Engineer: The target is an SGNH hydrolase-type esterase domain-containing protein from Cyanophyceae, perhaps one domain of a longer chain. The binder is a 65-residue minibinder.
Target sequence: MRICFIGDSFVNGTGDPECLGWTGRICVAAQKQGYDVTYYNLGVRRETSADIKARWLQEVSCRLSPADDGRVVFSFGTNDTTIETDKTRIDFVESTENTRQILQVARQKFPVLMVGAPPIIDAEQNARTARLWNNSSKFV
Starting binder: SDEELEKILFETVLAFIKGEKPEFAISKSDDPDEHIEEFLQKIADVRAGKLSPSEGAVIVNLPPQ

Predicted complex (target, then binder):
């Protein structure tokens, strides 16, 4: 089976000294249980819902063949809330609509898992939590 | 707690990779669009301060059409 993980720095595993992140560690666990997994880490630091909307389908289509068992995992949205010039990078209405459109299209083509915003809703806490999750060996 | 969220993330994604029905906090409806709207409402509630980040840490499974 093939799986794409798509999102921002949380998906990327930014700050993980082993450069695996939670995505890589979960895939290692699946391989150890005898599942044949090919995974693609498509996390890009600082990306918003608008950035994901612009690239996700093309990048997934390059990696998931119709002949294969292909799946998609999304996690994004925290960077929409970052304050720039006294407002969020992406306003809440646009963020919601971008997310809806991405998920509605993706679920018509693949099994989809959407991992909601990390448990931290501000940029400093999110970066700190993402580093802890990505550096943790608890997943493997 | 962060440990509980890490475990939920791990087990849910691992089940998803294995083709098993992952555990998730969203509706039992067979309508995936209803799952999307419920997910978006949970995110809205976290941003409005109606749910803590832990309470709004949601994962939604959307089977293909």
């Amino acid at each position: 089976m093939r799986i794409c993980f798509i999102g921002d720095s949380f998906v990327n595993g930014t700050g993980d000294p082993e450069c695996l992140g939670w995505t890589g560690r979960i895939c290692v666990a699946a391989q150890k249980q005898g599942y044949d997994v090919t995974y693609y880490n498509l996390g890009v630091r600082r990306e918003t819902s608008a950035d994901i909307k612009a690239r996700w389908l093309q990048e997934v289509s390059c990696r998931l063949s119709p002949a294969d068992d292909g799946r998609v995992v999304f996690s994004f949205g925290t960077n929409d809330t970052t304050i720039e010039t006294d407002k969020t990078r992406i306003d809440f209405v646009e963020s919601t609509e971008n997310t809806r459109q991405i998920l509605q299209v993706a679920r018509q083509k693949f099994p989809v898992l959407m991992v909601g915003a990390p448990p931290i809703i501000d940029a400093e806490q999110n970066a700190r939590t993402a580093r802890l999750w990505n550096n943790s060996s608890k997943f493997v | 707690s962060d440990e509980e969220l890490e475990k939920i993330l791990f087990e849910t994604v691992l089940a998803f990779i294995k083709g098993e029905k992952p555990e998730f906090a969203i509706s039992k409806s067979d309508d995936p669009d209803e799952h999307i709207e419920e997910f978006l409402q949970k995110i809205a509630d976290v941003r409005a301060g109606k749910l803590s980040p832990s309470e709004g840490a949601v994962i939604v499974n959307l089977p293909p059409q």
What does the site look like?

Analyst: It is a largely greasy surface with a charged rim. At its center is a target strand, Val112 to Gly116, and the binder's own strand, residues 58 to 62, pairs with it backbone to backbone. Binder helix 1 lies over target Trp22, Ile26 and Leu113. Binder helix 2 lies along target Phe92, Thr96, Arg100 and Leu103, where binder Asp33 and Glu37 form salt bridges with target Arg107 and Arg100. All structures and binding effects here are computed, not measured, and may be mistaken.

Engineer: The first mutant pairs Arg47→Leu, in helix 2, with Ala57→Leu, in the loop before the strand. How does it do?

Analyst: It is predicted to be beneficial, and it becomes the incumbent. Arg47 lies against target Thr81 and Phe92; Leu47 keeps only Phe92. Ala57 has no steady contact, while Leu57 lightly touches target Val115 and Gly116. Leucine probably suits this greasy surface better than an arginine with no acidic partner, though the two edits can't be separated.

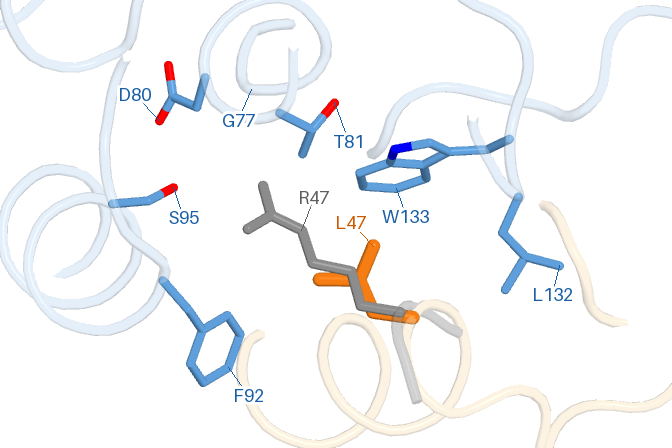
Close-up of Arg47→Leu, with the old side chain in gray, the new one in orange, and target residues including Thr81 and Phe92 in blue. In every panel, a dashed line is a polar contact in that particular model; some don't hold up in repeat predictions, and the text doesn't count them.

Engineer: Next, two leucines facing the target are changed: Leu9→Ala in helix 1 and Leu40→Asn in helix 2.

Analyst: This mutant is predicted to bind more weakly, so the incumbent stands. Leu9 packs against target Trp22 and Val115, and Ala9 reaches nothing steadily. Leu40 covers target Thr96, Thr99 and Arg100; Asn40 instead meets Phe92 and hydrogen-bonds to Thr96. The pose also shifts, and binder Asp33 loses its salt bridge with target Arg107. Lost greasy contact is a likely cause, but the share of each edit is unknown.

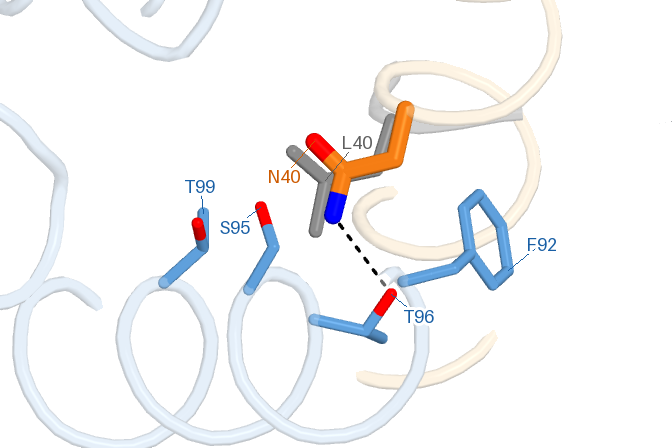
Close-up of Leu40→Asn, the old binder laid onto the new pose, with target Phe92, Ser95, Thr96 and Thr99.

Engineer: What about Leu5→Tyr in helix 1 together with Leu40→Glu?

Analyst: Deleterious, by prediction; the incumbent is unchanged. Leu5 has no steady contact, whereas Tyr5 packs against target Phe10 and Pro118 and its side chain hydrogen-bonds to the backbone of Gly116. Glu40 gains hydrogen bonds to target Ser95 and Thr99 but gives up packing on Arg100. Elsewhere, binder Thr12 and Val13 lose target Leu113. The new polar contacts apparently don't repay the lost packing.

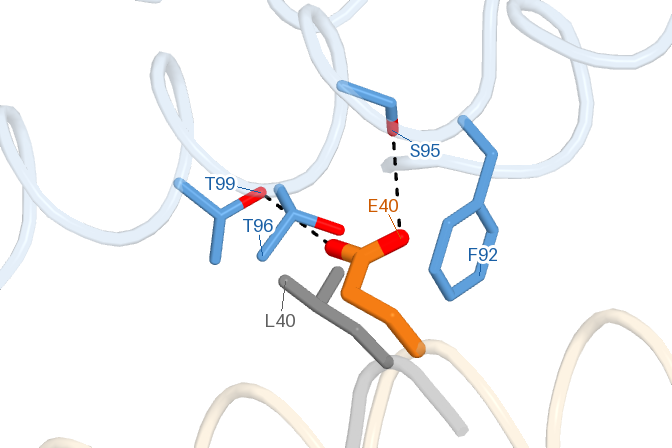
Close-up of Leu40→Glu, the old binder laid onto the new pose, with target Phe92, Ser95, Thr96 and Thr99.

Engineer: Now the strand region: Gly56→Phe in the loop and Leu62→Met near the strand's end.

Analyst: The prediction is weaker binding, and the edits are dropped. Leu62 packs on target Leu103, Arg107 and Val112 and pairs with Val112 through its backbone. Met62 keeps none of this. Phe56 does pack on target Gly116, but binder Val58 and Val60 lose their backbone pairing with Gly116 and Met114. A bulky Phe56 may push the strand away, though Met62 could equally be involved.

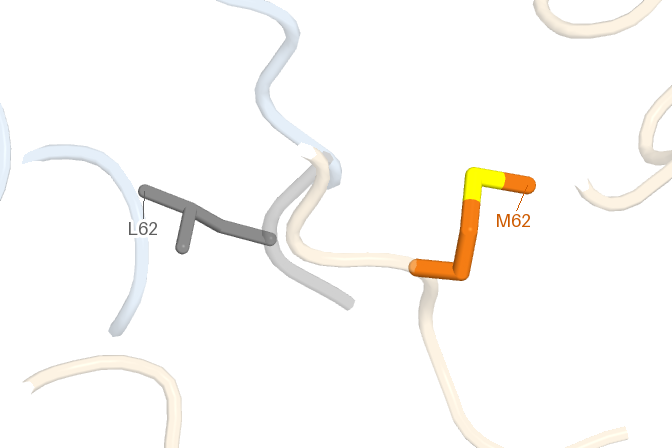
Close-up of Leu62→Met, the old binder laid onto the new pose, with no target residue close enough to be drawn.

Engineer: A single edit in the middle of the strand, then: Val60→Met.

Analyst: It is predicted to be deleterious, and here one edit carries all the blame. Val60 pairs with target Met114 through its backbone and also packs on it. Met60 keeps the pairing but loses the side-chain packing. Compact valine probably fits this spot better than a longer, more flexible chain. The incumbent stays.

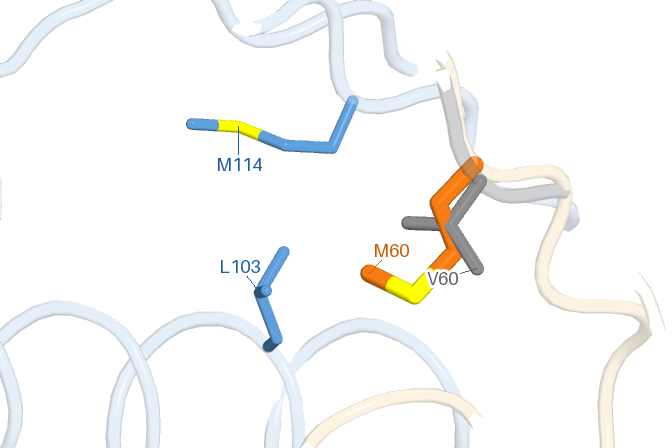
Close-up of Val60→Met, with target Leu103 and Met114.

Engineer: The next mutant has three edits: Leu5→Ile, Ala48→Ser in helix 2, and Gly56→Leu.

Analyst: It is predicted to bind more weakly than the incumbent, which remains. Positions 5 and 48 have no steady contact before or after. Leu56 trades Gly56's faint touches for packing on target Pro118, while binder Ile59 and Val60 lose their packing on target Val115 and Met114. The contacts don't show which edit is responsible.

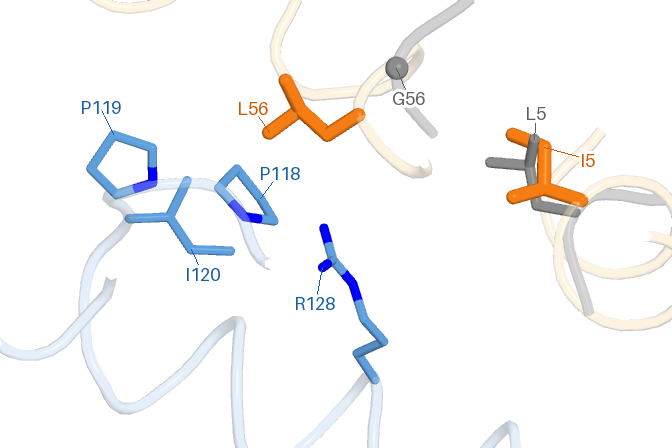
Close-up of Gly56→Leu and Leu5→Ile, with target Pro118, Pro119, Ile120 and Arg128.

Engineer: And Ile43→Ser alone, in helix 2?

Analyst: Neutral, as far as the prediction can tell, so the incumbent is kept. Ile43 only grazes target Gly116, and Ser43 touches nothing steadily. With so little contact at stake, a small effect is unsurprising.

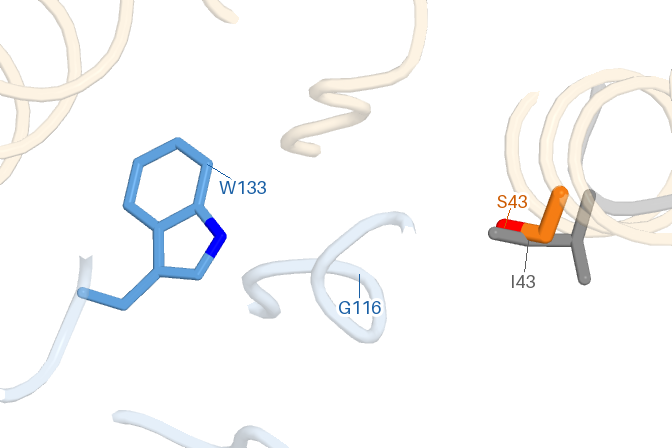
Close-up of Ile43→Ser, with target Gly116 and Trp133.

Engineer: Back to the strand, with Asn61→Phe alone.

Analyst: This edit is predicted to be beneficial, and the mutant becomes the incumbent. Both side chains pack on target Leu113, and binder Phe16 gains contact with target Val72. A large aromatic ring likely covers greasy Leu113 better than a polar amide does.

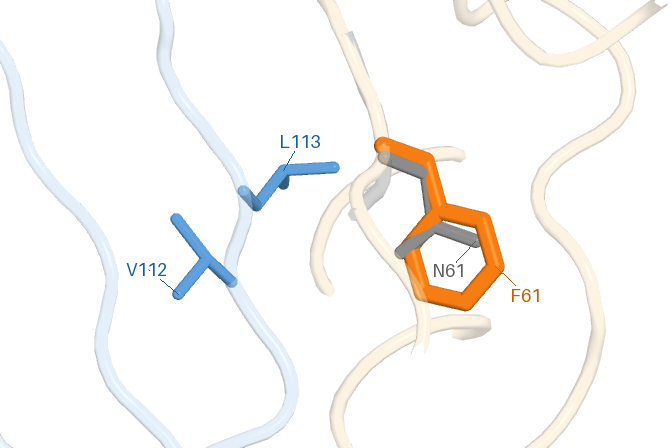
Close-up of Asn61→Phe, with target Val112 and Leu113.

Engineer: What happens with Val46→Ala in helix 2 and Leu62→Pro in the strand?

Analyst: A strongly deleterious effect is predicted, and neither edit is carried forward. Val46 packs on target Pro119; Ala46 is too short to hold it. Pro62 only brushes target Arg107, Phe110 and Pro111, losing both Leu62's packing and its backbone pairing with Val112. The pose shifts too. Proline generally suits a paired strand poorly, which may explain much of the damage, but Ala46 could add to it.

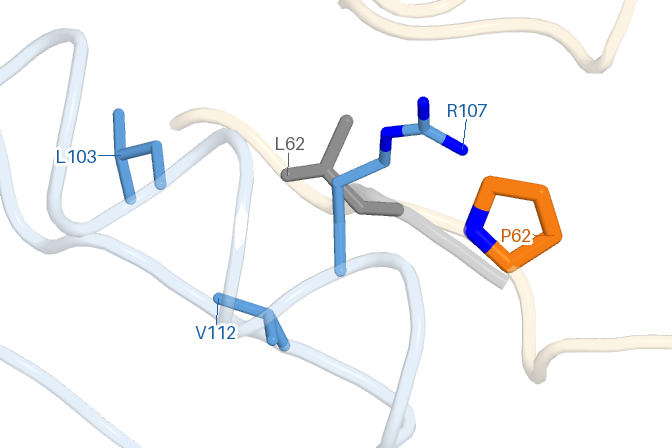
Close-up of Leu62→Pro, with target Leu103, Arg107 and Val112.

Engineer: Three helix 2 edits follow: Leu40→Ile, Ile43→Gln and Ala48→Ser.

Analyst: Together they are predicted to bind more tightly, and this mutant is the new incumbent. Ile40 keeps Leu40's contacts with target Thr96, Thr99 and Arg100. The side chain of Gln43 hydrogen-bonds to the backbone of target Phe76 and Ala117, where Ile43 barely reached Gly116. Ser48 now packs on target Ala130, and binder Leu47 gains Gly77 and Thr78. Gln43's new hydrogen bonds are a plausible source of the gain, but nothing isolates them.

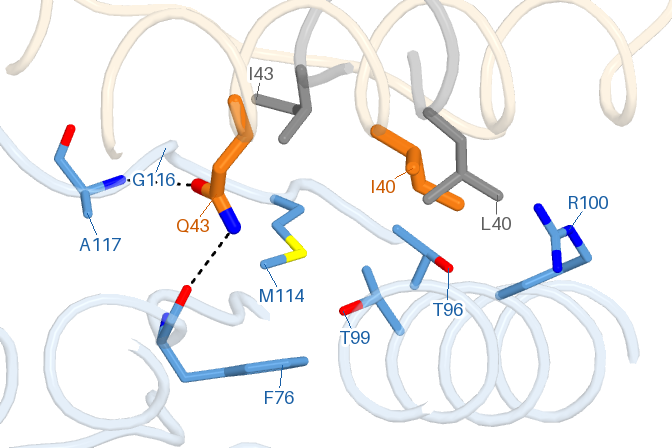
Close-up of Leu40→Ile and Ile43→Gln, with target residues including Phe76, Thr96, Thr99, Arg100 and Ala117.

Engineer: Does Phe10→Ile, alone in helix 1, change anything?

Analyst: Hardly: the edit is predicted to be neutral, and the incumbent stays. Phe10 packs on target Ile26 and Ala29, and Ile10 keeps Ile26. Another greasy side chain seems to be enough here.

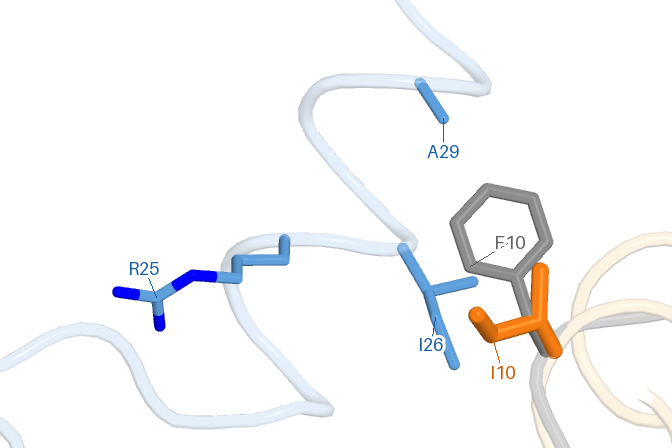
Close-up of Phe10→Ile, with target Arg25, Ile26 and Ala29.

Engineer: Then two in helix 2, Pro32→Ile and Leu47→Ala.

Analyst: This mutant is predicted to bind far more weakly, so the incumbent holds. Pro32 packs on target Arg107, while Ile32 touches it only lightly. Leu47 packs on target Gly77, Thr78 and Thr81, and Ala47 just grazes Thr81. Binder Glu37 also loses its salt bridge with target Arg100. Alanine is probably too small to fill the space at 47, but the size of the loss can't be pinned on either edit.

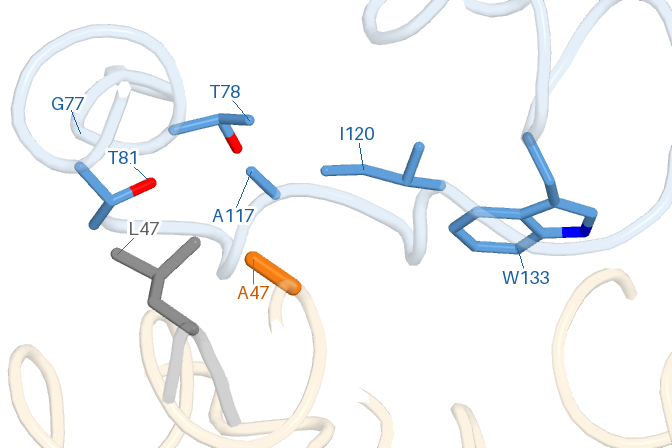
Close-up of Leu47→Ala, with target residues including Gly77, Thr78 and Thr81.

Engineer: And Asp33→Leu with Leu47→Thr?

Analyst: Deleterious again, according to the prediction, and neither is kept. Leu33 gains packing on target Leu103 and Gln104, plus a hydrogen bond from its backbone to Arg100. Thr47, however, only skims target Thr78 and Thr81. Binder Pro32 loses Arg107, and binder Ile36 moves off Arg100 and Leu103 toward Thr96 and Thr99. Smaller, more polar threonine may fill position 47 poorly, though Leu33 may also disturb the helix's placement.

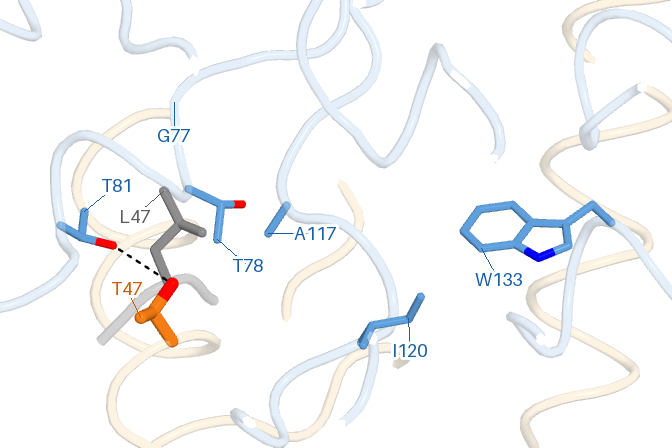
Close-up of Leu47→Thr, with target residues including Gly77, Thr78 and Thr81.

Engineer: A triple mutant now: Lys18→Val in helix 1, Ile36→Tyr in helix 2 and Phe61→Leu in the strand.

Analyst: The prediction is strongly deleterious, leaving the incumbent in place. Val18 still packs on target Tyr35, and Leu61 on Leu113. Tyr36 loses target Arg100 but gains packing on Arg107 and side-chain hydrogen bonds to Arg107 and the backbone of Leu103. Binder Phe16 loses target Ile3 and Val72. Such a large drop isn't explained by these contacts, and no single edit can be blamed.

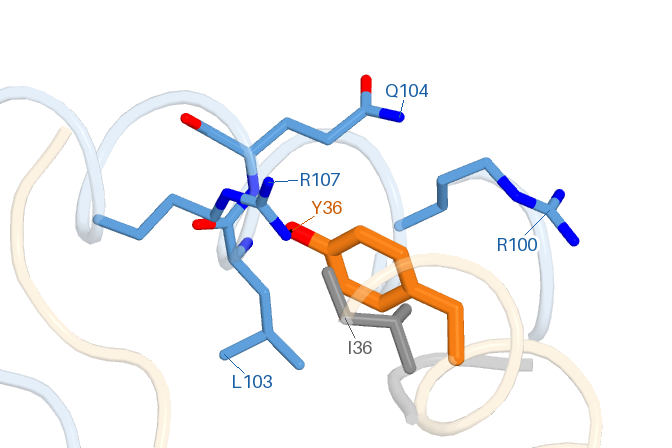
Close-up of Ile36→Tyr, with target Arg100, Leu103, Gln104 and Arg107.

Engineer: How about Phe39→Trp in helix 2 with Leu62→Lys?

Analyst: Much weaker binding is predicted, and the incumbent survives. Trp39 keeps target Met114 and Gly116 but loses Val115. Lys62 keeps its backbone pairing with target Val112, yet its side chain leaves Leu103 for Phe110 and Pro111. Placing a positive charge beside target Arg107 is probably unfavorable, although Trp39 may contribute.

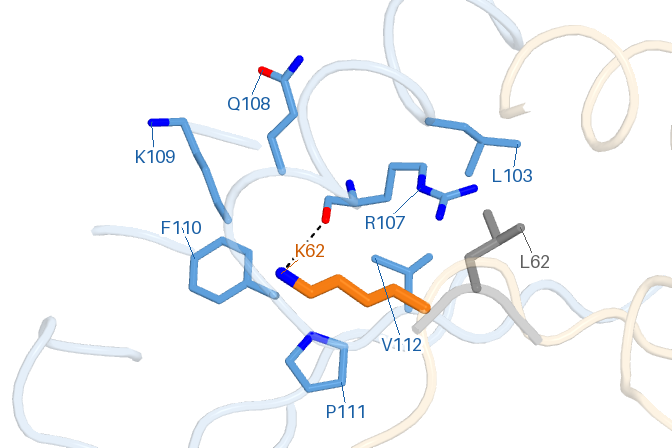
Close-up of Leu62→Lys, with target residues including Leu103, Arg107, Phe110, Pro111 and Val112.

Engineer: Next come Asp33→Asn, Val58→Ala and Phe61→Tyr.

Analyst: Taken together, they are predicted to be neutral; the incumbent doesn't change. Asn33 grazes target Gln104 just as Asp33 does. Ala58 keeps the backbone pairing with target Gly116. Tyr61 touches Leu113 more lightly than Phe61. The preserved pairing may help the mutant hold its level, though opposing effects could also cancel.

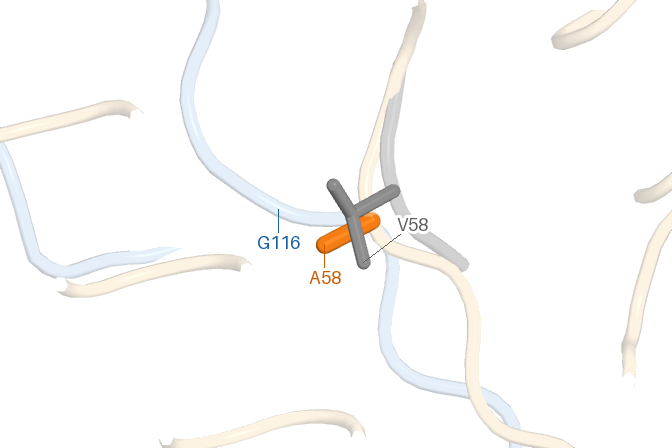
Close-up of Val58→Ala, with target Gly116.

Engineer: Then Phe10→Lys, Leu57→Phe and Gln65→Lys, the last in the C-terminal loop.

Analyst: No clear change is predicted, so the incumbent remains. Lys10 still packs on target Ile26. Phe57 packs more firmly than Leu57 on target Val115, Gly116 and Pro118. Lys65 swaps packing on target Arg107 for a backbone hydrogen bond with it, and also meets Gln108. Gains and losses may offset each other, but the contacts can't prove it.

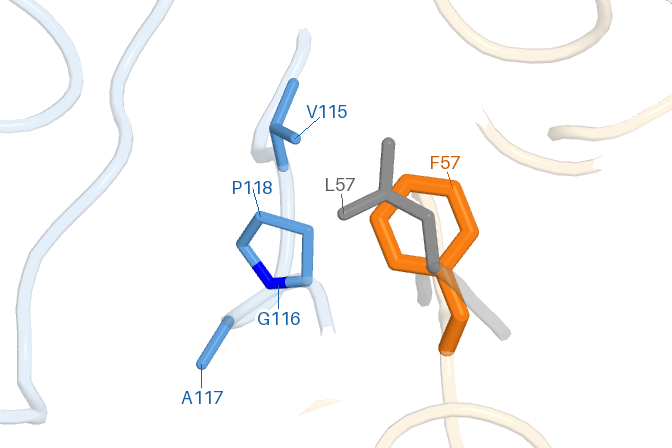
Close-up of Leu57→Phe, with target Val115, Gly116, Ala117 and Pro118.

Engineer: And Leu14→His in helix 1 with Leu62→Gln?

Analyst: The pair is predicted to be deleterious, and the incumbent stands. His14 still packs on target Ala30 and adds a hydrogen bond to Gln33. Gln62 merely brushes target Pro111, losing Leu62's packing and its pairing with Val112. A polar side chain seems poorly suited to that greasy pocket, though His14 isn't ruled out.

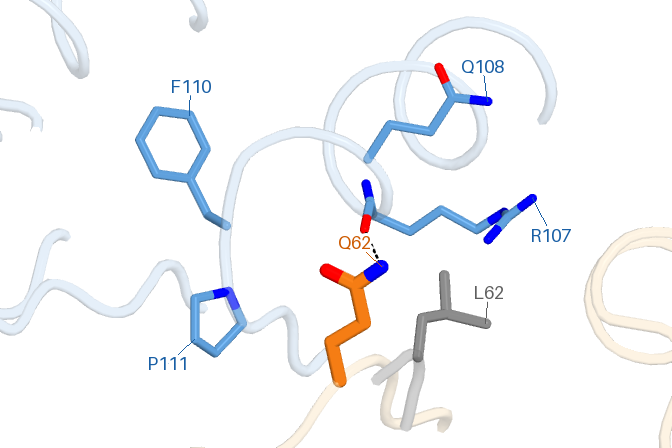
Close-up of Leu62→Gln, the old binder laid onto the new pose, with target Arg107, Gln108, Phe110 and Pro111.

Engineer: Which design finishes as the best?

Analyst: The one carrying Leu40→Ile, Ile43→Gln, Arg47→Leu, Ala48→Ser, Ala57→Leu and Asn61→Phe. It is predicted to bind far more tightly than the start.
Final binder: SDEELEKILFETVLAFIKGEKPEFAISKSDDPDEHIEEFIQKQADVLSGKLSPSEGLVIVFLPPQ

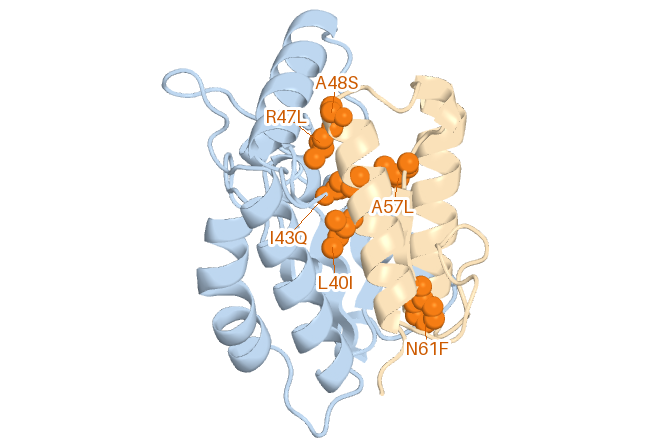
The whole final complex, with the target in pale blue, the binder in pale orange, and the side chains that differ from the start as orange spheres.

Engineer: So what does this target want from a binder?

Analyst: The predictions favor a well-paired strand with greasy side chains. At binder position 62, leucine fits between target Leu103, Arg107 and Val112; methionine, proline, lysine and glutamine all appear in weaker mutants, each alongside another edit. Valine at 60 beats methionine in a clean comparison, and phenylalanine at 61 beats asparagine.

In helix 2, position 40 favors leucine or isoleucine over asparagine or glutamate, and position 47 favors leucine over arginine, alanine or threonine, though other edits were always present. Glutamine at 43 looks promising for reaching the target's exposed backbone, and Glu37 offers an acidic partner for target Arg100. Position 10 is more forgiving: isoleucine is neutral there, and lysine appears in a neutral mutant.

What to avoid, then, is proline in the paired strand, polar or charged groups at 40 and 62, and side chains too small to fill 47.